Interviewer: The target is the sulfur reduction protein DsrE, possibly one domain of it.
Target sequence: MSDLKLVLHVSEADRWHAALGNLVNLTALDDVPDVRVVANGSAVYVLQGEHDQLSHMAKAAAKGVVFQVCQNSLKAHDIPEKALPEWAATVPNGVLALAEAQQGGFAYIKP
Starting nanobody, numbered straight along the chain: QVQLVESGGGLVQAGGSLRLSCAASGSLGGNYWMGWYRQAPGKQRDFLAVIYPKGSTVYADSVKGRFTISRDNAKNTAYLQMNSLKVEDTAVYYCAAMVVTPEGERYWGQGTQVTVSS

Structure prediction before any mutation:
Amino acid sequence: MSDLKLVLHVSEADRWHAALGNLVNLTALDDVPDVRVVANGSAVYVLQGEHDQLSHMAKAAAKGVVFQVCQNSLKAHDIPEKALPEWAATVPNGVLALAEAQQGGFAYIKP
Amino acid sequence: QVQLVESGGGLVQAGGSLRLSCAASGSLGGNYWMGWYRQAPGKQRDFLAVIYPKGSTVYADSVKGRFTISRDNAKNTAYLQMNSLKVEDTAVYYCAAMVVTPEGERYWGQGTQVTVSS
Repeated sequence: MSDLKLVLHVSEADRWHAALGNLVNLTALDDVPDVRVVANGSAVYVLQGEHDQLSHMAKAAAKGVVFQVCQNSLKAHDIPEKALPEWAATVPNGVLALAEAQQGGFAYIKP
Repeated sequence: QVQLVESGGGLVQAGGSLRLSCAASGSLGGNYWMGWYRQAPGKQRDFLAVIYPKGSTVYADSVKGRFTISRDNAKNTAYLQMNSLKVEDTAVYYCAAMVVTPEGERYWGQGTQVTVSS
């Protein structure tokens, strides 16, 4: 496993297409880095229901990508945590999660 | 600490079937998924299937329809039923588990060899 650590920050719903392209490429590498995704803002709307982008996220999660969803953003958009897929974890504050990841050596990527 | 032990690998003729088992031991605590990967010589480790505690599954396109993942939550055991095996399925098969937390720690078994002969 690579020593590289990446945190992708998705803050807008319409940026998931780009983020998913990045995840496909990253998880296809011979030496896959440690990848987290932090979703906040309007990006959290996409993390519910059933649709093709969620299916692609589920495959990325199955390959070891960690999805962290901002609780404050869920509350701001009236989305209950139970609406999230089983593979997504929550964090109290997405901005703090990004800062903590960077303090832990994760490179920040904004797709 | 989680320990994963695979069993059920071996030699099988093309067109045949095998059932792999993965028993998880130790304190897993919380919500976790279990899954199967494989690695053929000179290839990267490939995702095959994952099953979540409530029974949701995700499959790689390459094995959908031929492989079925299941779990017994009472035994902390995941199973991979492999049917219609092909020579290209020859690989070391690894069990994995991952706790759904912000840290996302993953655990791997030591692997079990599956060899499919023509």
Both the complexes and the verdicts on binding here come from computer models; nothing has been measured.

Interviewer: The first variant carries two swaps, Tyr52Phe in CDR2 and Thr101Tyr in CDR3. Does the binder attach to the target better than before?

Designer: No, it is predicted to attach far less well, so the start stays the running best. Binder Tyr52 lies against the target's Glu86 and Trp87, while Thr101 only grazes Val66 and Ala89. With both swaps in, the model finds no pose it can trust. Phe52 keeps the ring but loses the hydroxyl, and Tyr101 adds bulk; either could be the trouble, and the pair can't be separated.

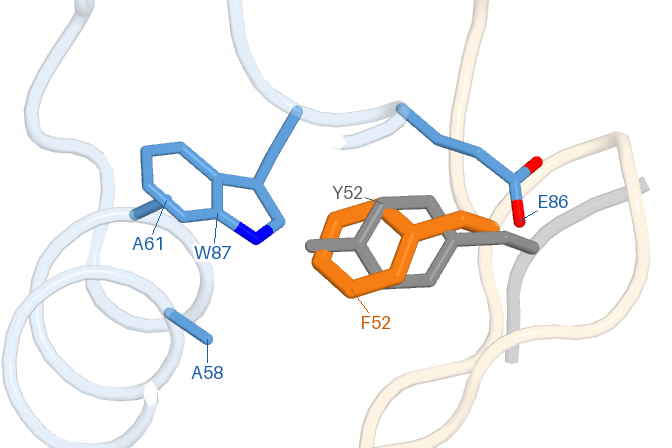
Close-up of Tyr52Phe near target residues Ala58, Ala61, Glu86 and Trp87, with the old side chain gray, the new one orange and the target blue. Throughout, dashed lines are the polar contacts of just the one model drawn; the discussion ignores those that don't recur across predictions.

Interviewer: Suppose Tyr52Ala, Thr101Ala, Pro102Leu and Arg106Asn are present, one swap in CDR2 and three in CDR3. Is this a poorer binder?

Designer: Yes, a far poorer one by prediction, and it is dropped. In the running best, Pro102 rests on the target's Gln68, Ala89 and Val91 and hydrogen-bonds to Gln68 through its own backbone. Arg106 makes slight contact with Lys63 and Gly64. None of these contacts can be placed reliably in the variant. Alanine at 52 removes a whole aromatic ring, which probably costs contact, but four swaps together leave the blame shared.

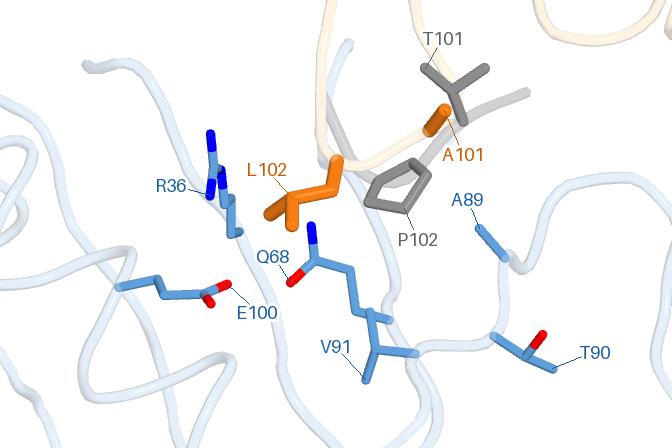
Close-up of Pro102Leu and Thr101Ala near target residues Arg36, Gln68, Ala89, Thr90, Val91 and Glu100.

Interviewer: Next, Tyr52Arg and Val58Ala, both in CDR2. Are they deleterious to binding?

Designer: Yes, strongly so in the prediction, and the running best is unchanged. Val58 sits against the target's Ala58 and Lys59, next to the patch that Tyr52 covers. The variant gives no dependable pose. Arginine's charge might be expected to suit the acidic Glu86, but it gives up the aromatic face offered to Trp87, and Ala58 is smaller than valine. My inference is that lost nonpolar surface matters here, though which swap does more is unknown.

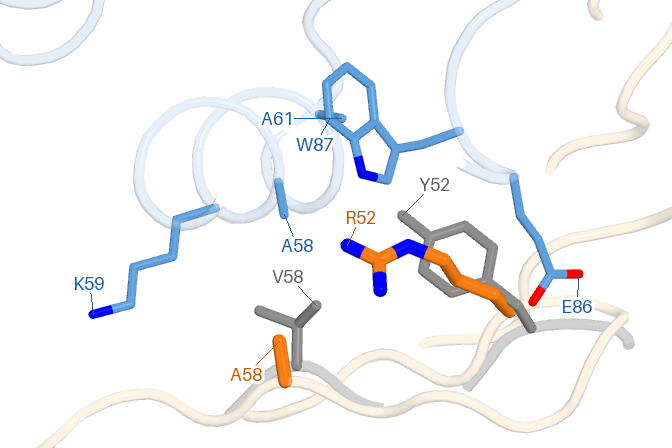
Close-up of Tyr52Arg and Val58Ala, laid onto the earlier design's pose, near target residues Ala58, Lys59, Ala61, Glu86 and Trp87.

Interviewer: Now Lys54Ser in CDR2 with Met98Gln in CDR3. Does this variant attach better?

Designer: No, much less well as modelled, so neither swap is kept. Lys54 lies along the target's Glu86 and hydrogen-bonds to it through its own backbone; Met98 lightly meets Val66. Afterwards the interface can't be modelled with confidence. Serine gives up a positive charge beside an acidic residue, which may hurt, but the Met98 swap came along with it and the contacts don't decide between them.

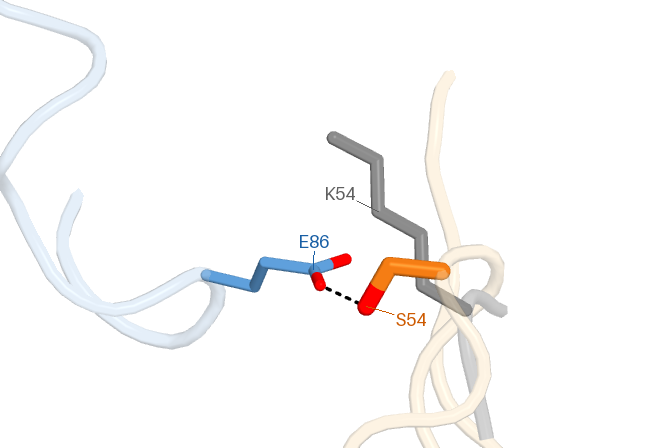
Close-up of Lys54Ser near target residue Glu86.

Interviewer: A single swap this time: Trp33Gln in CDR1. Does it make a poorer binder?

Designer: Yes, a far poorer one in the prediction, and here there is only one swap to hold responsible. Trp33 makes just light contact with the target's Ala61 and Ala62, yet replacing it leaves no reliable pose. Glutamine is smaller and polar, so it probably offers those alanines less nonpolar surface. Even so, such modest contacts don't fully explain so large a drop. Trp33 stays.

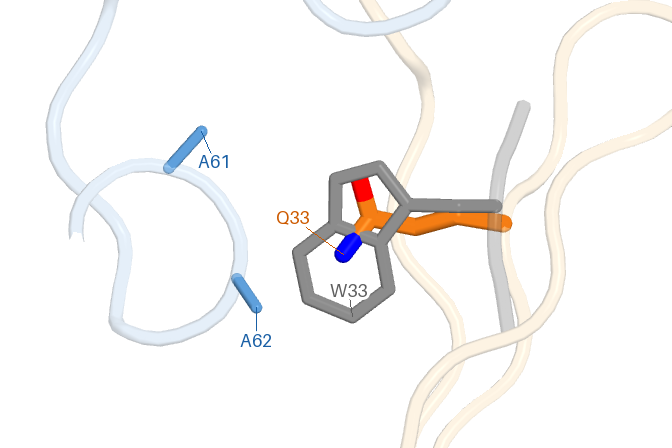
Close-up of Trp33Gln near target residues Ala61 and Ala62.

Interviewer: What about Val58Phe in CDR2 and Val100Leu in CDR3? Is the pair deleterious?

Designer: Yes, severely, according to the models, and the running best stands. Val58 touches the target's Ala58 and Lys59, and Val100 touches Trp87 and Ala89. Both replacements are still nonpolar, but both are larger, and the pose is no longer trustworthy. That hints at limited room around one or both valines. Which one is sensitive, this variant can't say.

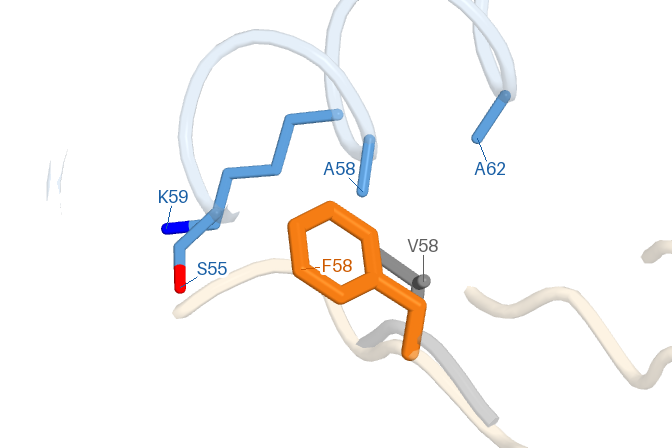
Close-up of Val58Phe, laid onto the earlier design's pose, near target residues Ala58, Lys59 and Ala62 and the binder's own Ser55.

Interviewer: Then Val100Gly and Pro102Phe, both in CDR3. Does the binder attach better?

Designer: No, far less well by prediction, and both are discarded. Glycine has no side chain to set against Trp87 and Ala89, while phenylalanine puts a large ring where Pro102 meets Gln68, Ala89 and Val91. No confident arrangement survives. Losing surface at one position and adding bulk at the other could each contribute, but they arrive together.

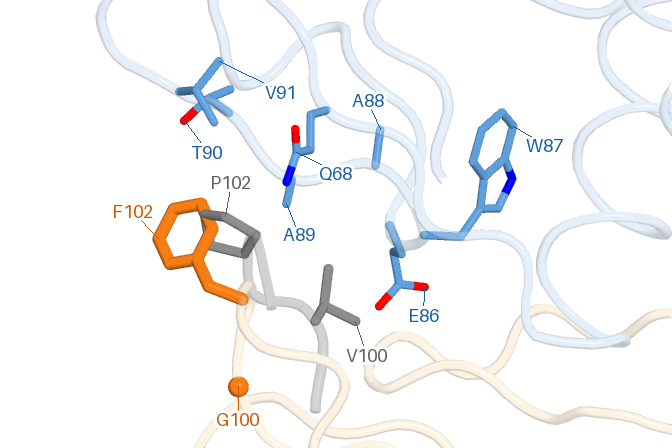
Close-up of Pro102Phe and Val100Gly, laid onto the earlier design's pose, near target residues Gln68, Glu86, Trp87, Ala88, Ala89, Thr90 and Val91.

Interviewer: Back to CDR1, with Asn31Lys alone. Does it produce a poorer binder?

Designer: No, a better one, as computed, and Lys31 joins the running best. The local picture doesn't explain why: Asn31 lightly touches the target's Glu86, and Lys31 holds no steady contact at all. The changes are elsewhere. Trp33 now lies more firmly on Ala61 and also reaches Trp87, and the side chain of Gln44 hydrogen-bonds to the backbone of Asp30. Val58 loses its contact with Ala58. A lysine near an acidic residue is favorable in charge, but that is only a possible reason.

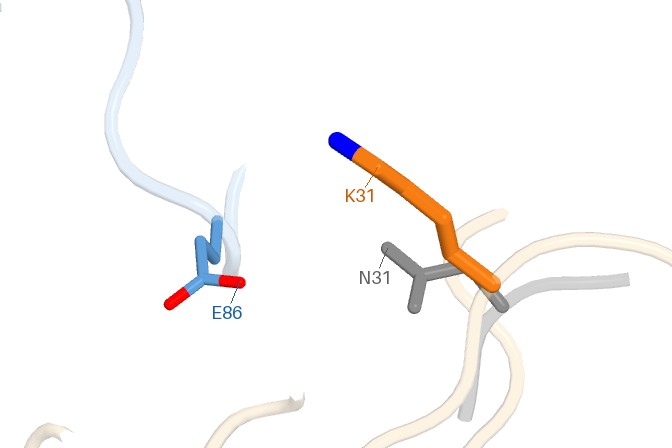
Close-up of Asn31Lys near target residue Glu86.

Interviewer: With Lys31 in place, CDR2 takes Pro53Lys and Lys54Ser. Deleterious?

Designer: No, the pair is predicted to be advantageous, and both swaps are carried forward. Residue 53 still only brushes the target's Glu86. Ser54 keeps the hydrogen bond from its own backbone to Glu86 and adds one from its side chain. Val100 also picks up Ala88. A small hydroxyl that can hydrogen-bond to an acidic residue plausibly makes up for the lost lysine. Lys54Ser also appears in an earlier variant that fails, so its value seems to depend on its company.

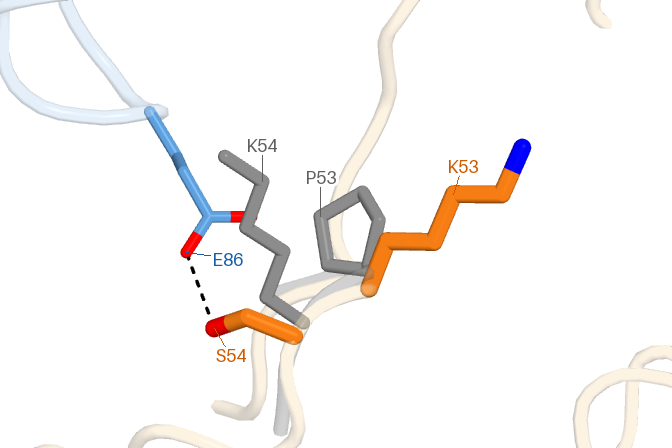
Close-up of Lys54Ser and Pro53Lys near target residue Glu86.

Interviewer: Four swaps now: Trp33Glu in CDR1, Tyr52Asn in CDR2, and Val100Ile and Arg106Ser in CDR3. Does the binder attach better?

Designer: No, it is expected to attach far less well, and none of the four is kept. Trp33 and Tyr52 both cover the target's Trp87 in the running best, and the side chain of Arg106 hydrogen-bonds to the backbone of Ala61. The variant has no dependable pose. Replacing two aromatic residues with polar ones, one of them charged, likely strips nonpolar cover from this patch, though the other two swaps can't be cleared.

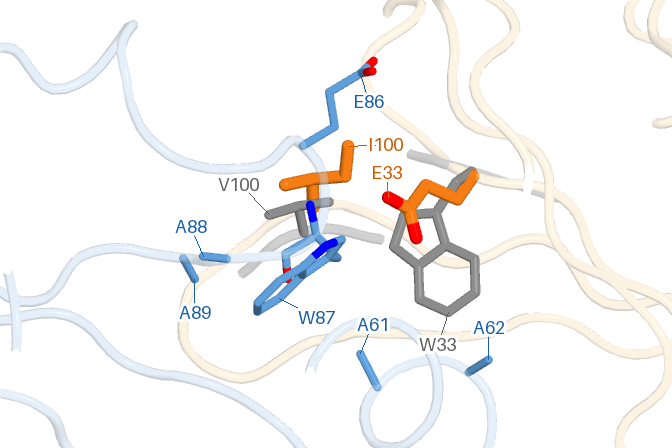
Close-up of Trp33Glu and Val100Ile, laid onto the earlier design's pose, near target residues Ala61, Ala62, Glu86, Trp87, Ala88 and Ala89.

Interviewer: Suppose Val50Trp in CDR2 and Pro102Phe in CDR3 are present. Is the binder poorer?

Designer: Yes, far poorer in the prediction, so the running best holds. Val50 sits on the target's Ala62, and Pro102 keeps its place on Gln68 and Val91. Both swaps bring in large aromatic rings, and the modelled interface becomes unreliable. Too much bulk is a fair inference. Pro102Phe has now been in two failing variants, each time with a partner.

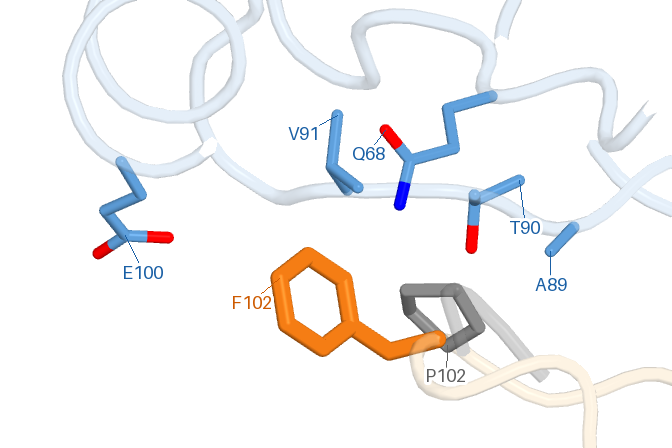
Close-up of Pro102Phe near target residues Gln68, Ala89, Thr90, Val91 and Glu100.

Interviewer: Next come Trp33Phe in CDR1, Tyr59Phe in CDR2, and Val100Thr and Pro102Ser in CDR3. Are they deleterious?

Designer: Yes, heavily so by prediction, but this time the pose is clear enough to read. Phe33 still meets Trp87 but loses Ala61 and Ala62. Ser102 keeps its backbone hydrogen bond to Gln68 yet no longer rests on Gln68 or Val91. Thr100 holds its contacts and gains a side-chain hydrogen bond to the backbone of Glu86; residue 59 is unchanged, and Lys31 gains a hydrogen bond to the backbone of Ala88. So the variant gains polar contacts and loses nonpolar ones, and the loss seems to weigh more. The running best stays.

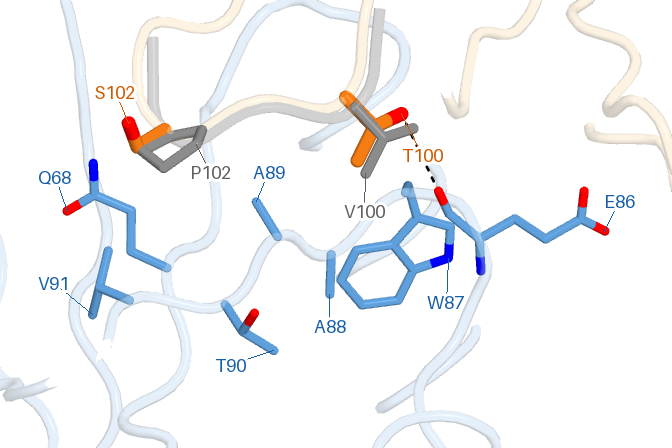
Close-up of Val100Thr and Pro102Ser near target residues Gln68, Glu86, Trp87, Ala88, Ala89, Thr90 and Val91.

Interviewer: Tyr52Arg returns, now with Pro102Tyr. Does this variant attach better?

Designer: No, much less well in the models, and it is set aside. Tyr52 covers Glu86 and Trp87, Pro102 covers Gln68 and Val91, and neither contact can be placed with confidence afterwards. Arginine again gives up an aromatic surface, and tyrosine is much bulkier than proline. Either might be enough; the pair doesn't tell us.

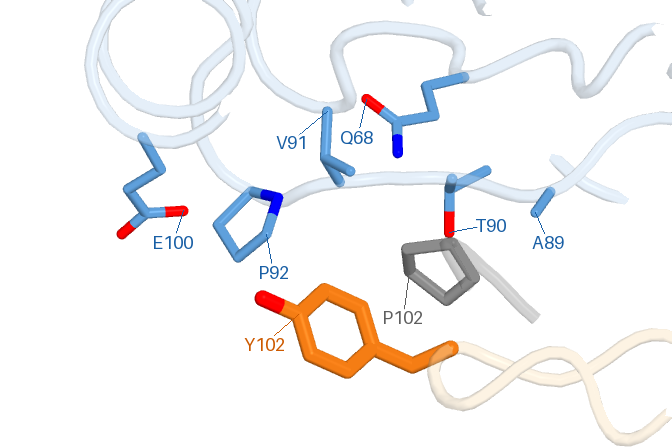
Close-up of Pro102Tyr, laid onto the earlier design's pose, near target residues Gln68, Ala89, Thr90, Val91, Pro92 and Glu100.

Interviewer: Trp33Gln comes back too, paired with Tyr52Trp. Is this a poorer binder?

Designer: No, a better one by prediction, and both swaps enter the running best. Trp52 spreads over the target's Ala58, Ala61, Ala62, Glu86 and Trp87, where Tyr52 met only the last two. Gln33 gives up its packing but hydrogen-bonds through its side chain to the backbones of Ala61 and Ala62. The larger ring at 52 probably takes over the nonpolar cover that Trp33 supplied, which would fit with Trp33Gln failing alone. There are costs: Tyr37 loses its hydrogen bond to Ala62, and Asp61 its salt bridge with Lys59.

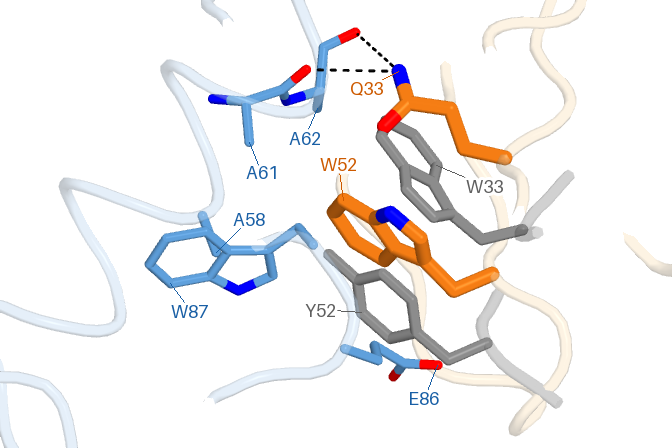
Close-up of Tyr52Trp and Trp33Gln near target residues Ala58, Ala61, Ala62, Glu86 and Trp87.

Interviewer: Four swaps on that background: Gly29Ser and Lys31Asn in CDR1, Met98Gln and Val100Ile in CDR3. Deleterious?

Designer: No, advantageous as predicted, and all four are kept, which returns position 31 to its original asparagine. Asn31 now hydrogen-bonds through its side chain to the backbone of Glu86, and Gln98 does the same with the backbone of Gly64 while still lying against that glycine. Ile100 keeps Trp87 and Ala88 but lets go of Ala89, which Pro102 picks up. Gln33 loses one of its two hydrogen bonds, and Ser29 touches nothing steadily. The new polar contacts may help, but no single swap earns the credit.

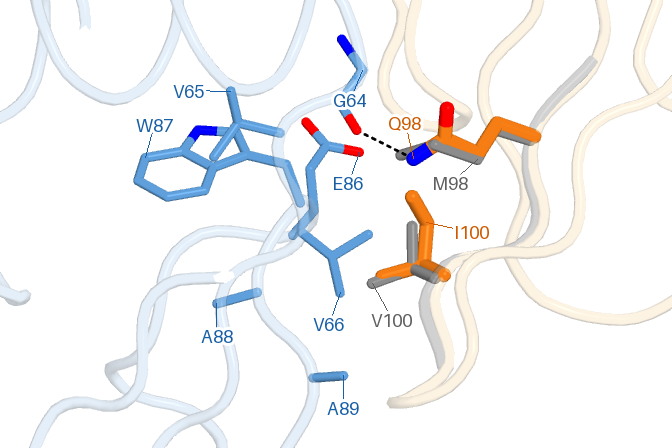
Close-up of Val100Ile and Met98Gln near target residues Gly64, Val65, Val66, Glu86, Trp87, Ala88 and Ala89.

Interviewer: Now Ile100Asn and Pro102Leu, both in CDR3. Does the binder attach better?

Designer: No, far less well by prediction, although the pose remains readable. Asn100 gains side-chain hydrogen bonds to the backbones of Glu86 and Ala88 but stops packing on Ala88. Leu102 loses the backbone hydrogen bond to Gln68 and the contacts with Ala89 and Val91, and Trp52 lets go of Ala58. Again, new hydrogen bonds don't seem to repay lost nonpolar contact. The running best is untouched.

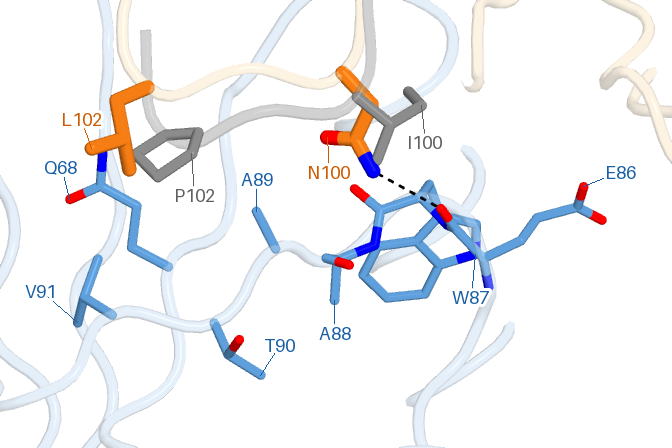
Close-up of Pro102Leu and Ile100Asn near target residues Gln68, Glu86, Trp87, Ala88, Ala89, Thr90 and Val91.

Interviewer: And with Val50Pro in CDR2 and Ile100Lys in CDR3, is the binder poorer?

Designer: Yes, far poorer in the models, and neither swap is kept. Val50 sits on Ala62 and Ile100 on Trp87 and Ala88; afterwards no pose is trustworthy. Lysine puts a charge where a nonpolar side chain lay, and proline restricts the backbone, so both are plausible culprits.

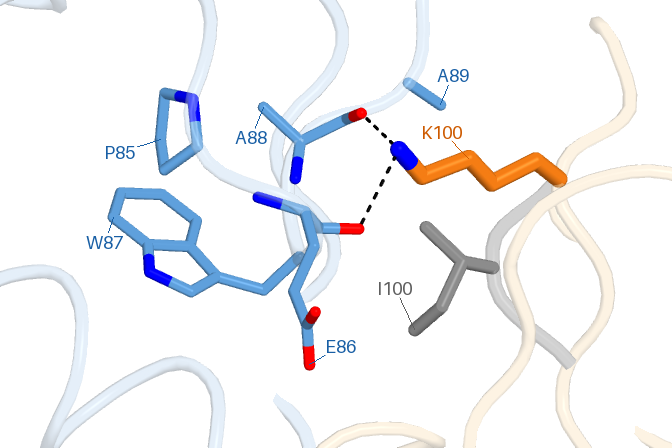
Close-up of Ile100Lys near target residues Pro85, Glu86, Trp87, Ala88 and Ala89.

Interviewer: Which design stands as the overall best?

Designer: The one carrying Gly29Ser, Trp33Gln, Tyr52Trp, Pro53Lys, Lys54Ser, Met98Gln and Val100Ile, predicted to bind far better than the start.
Best design: QVQLVESGGGLVQAGGSLRLSCAASGSLSGNYQMGWYRQAPGKQRDFLAVIWKSGSTVYADSVKGRFTISRDNAKNTAYLQMNSLKVEDTAVYYCAAQVITPEGERYWGQGTQVTVSS

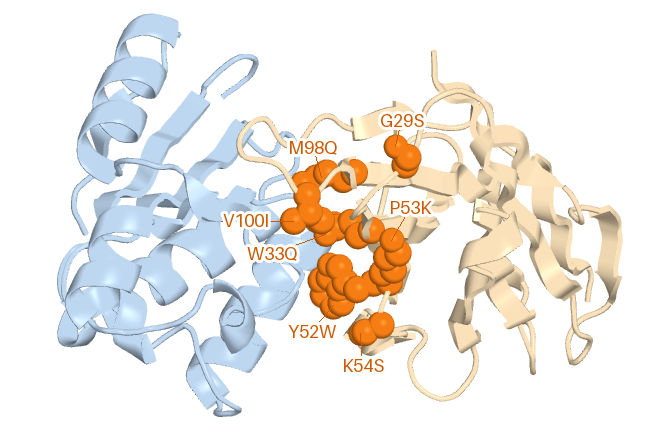
The whole final complex, with the target pale blue, the binder pale orange and the side chains that differ from the start shown as orange spheres.

Interviewer: So what does this target want from a binder?

Designer: The predictions favor a broad aromatic residue at 52, over the target's alanines and Trp87. Tryptophan does best there; phenylalanine, alanine, arginine and asparagine all sit in failing variants, though never alone. Position 33 depends on 52: glutamine fails beside Tyr52 but works beside Trp52.

At 102, proline is the safe choice, against Gln68, Ala89 and Val91. Leucine, phenylalanine, serine and tyrosine all appear in failures, always with partners. Position 100 favors valine or isoleucine against Trp87 and Ala88. Isoleucine also appears in one failure, while leucine, glycine, threonine, asparagine and lysine appear only in failures. Valine looks best kept at 50 and 58, with the same caution about partners.

Around that nonpolar core, small polar side chains suit the edges: Ser54 at Glu86, Asn31 at the backbone of Glu86, and Gln98 at the backbone of Gly64. Serine at 54 and glutamine at 98 fail together on the starting design, so context matters. What to avoid is trading nonpolar contact at the center for charge or extra hydrogen bonds, and forcing large rings into 50, 58 or 102.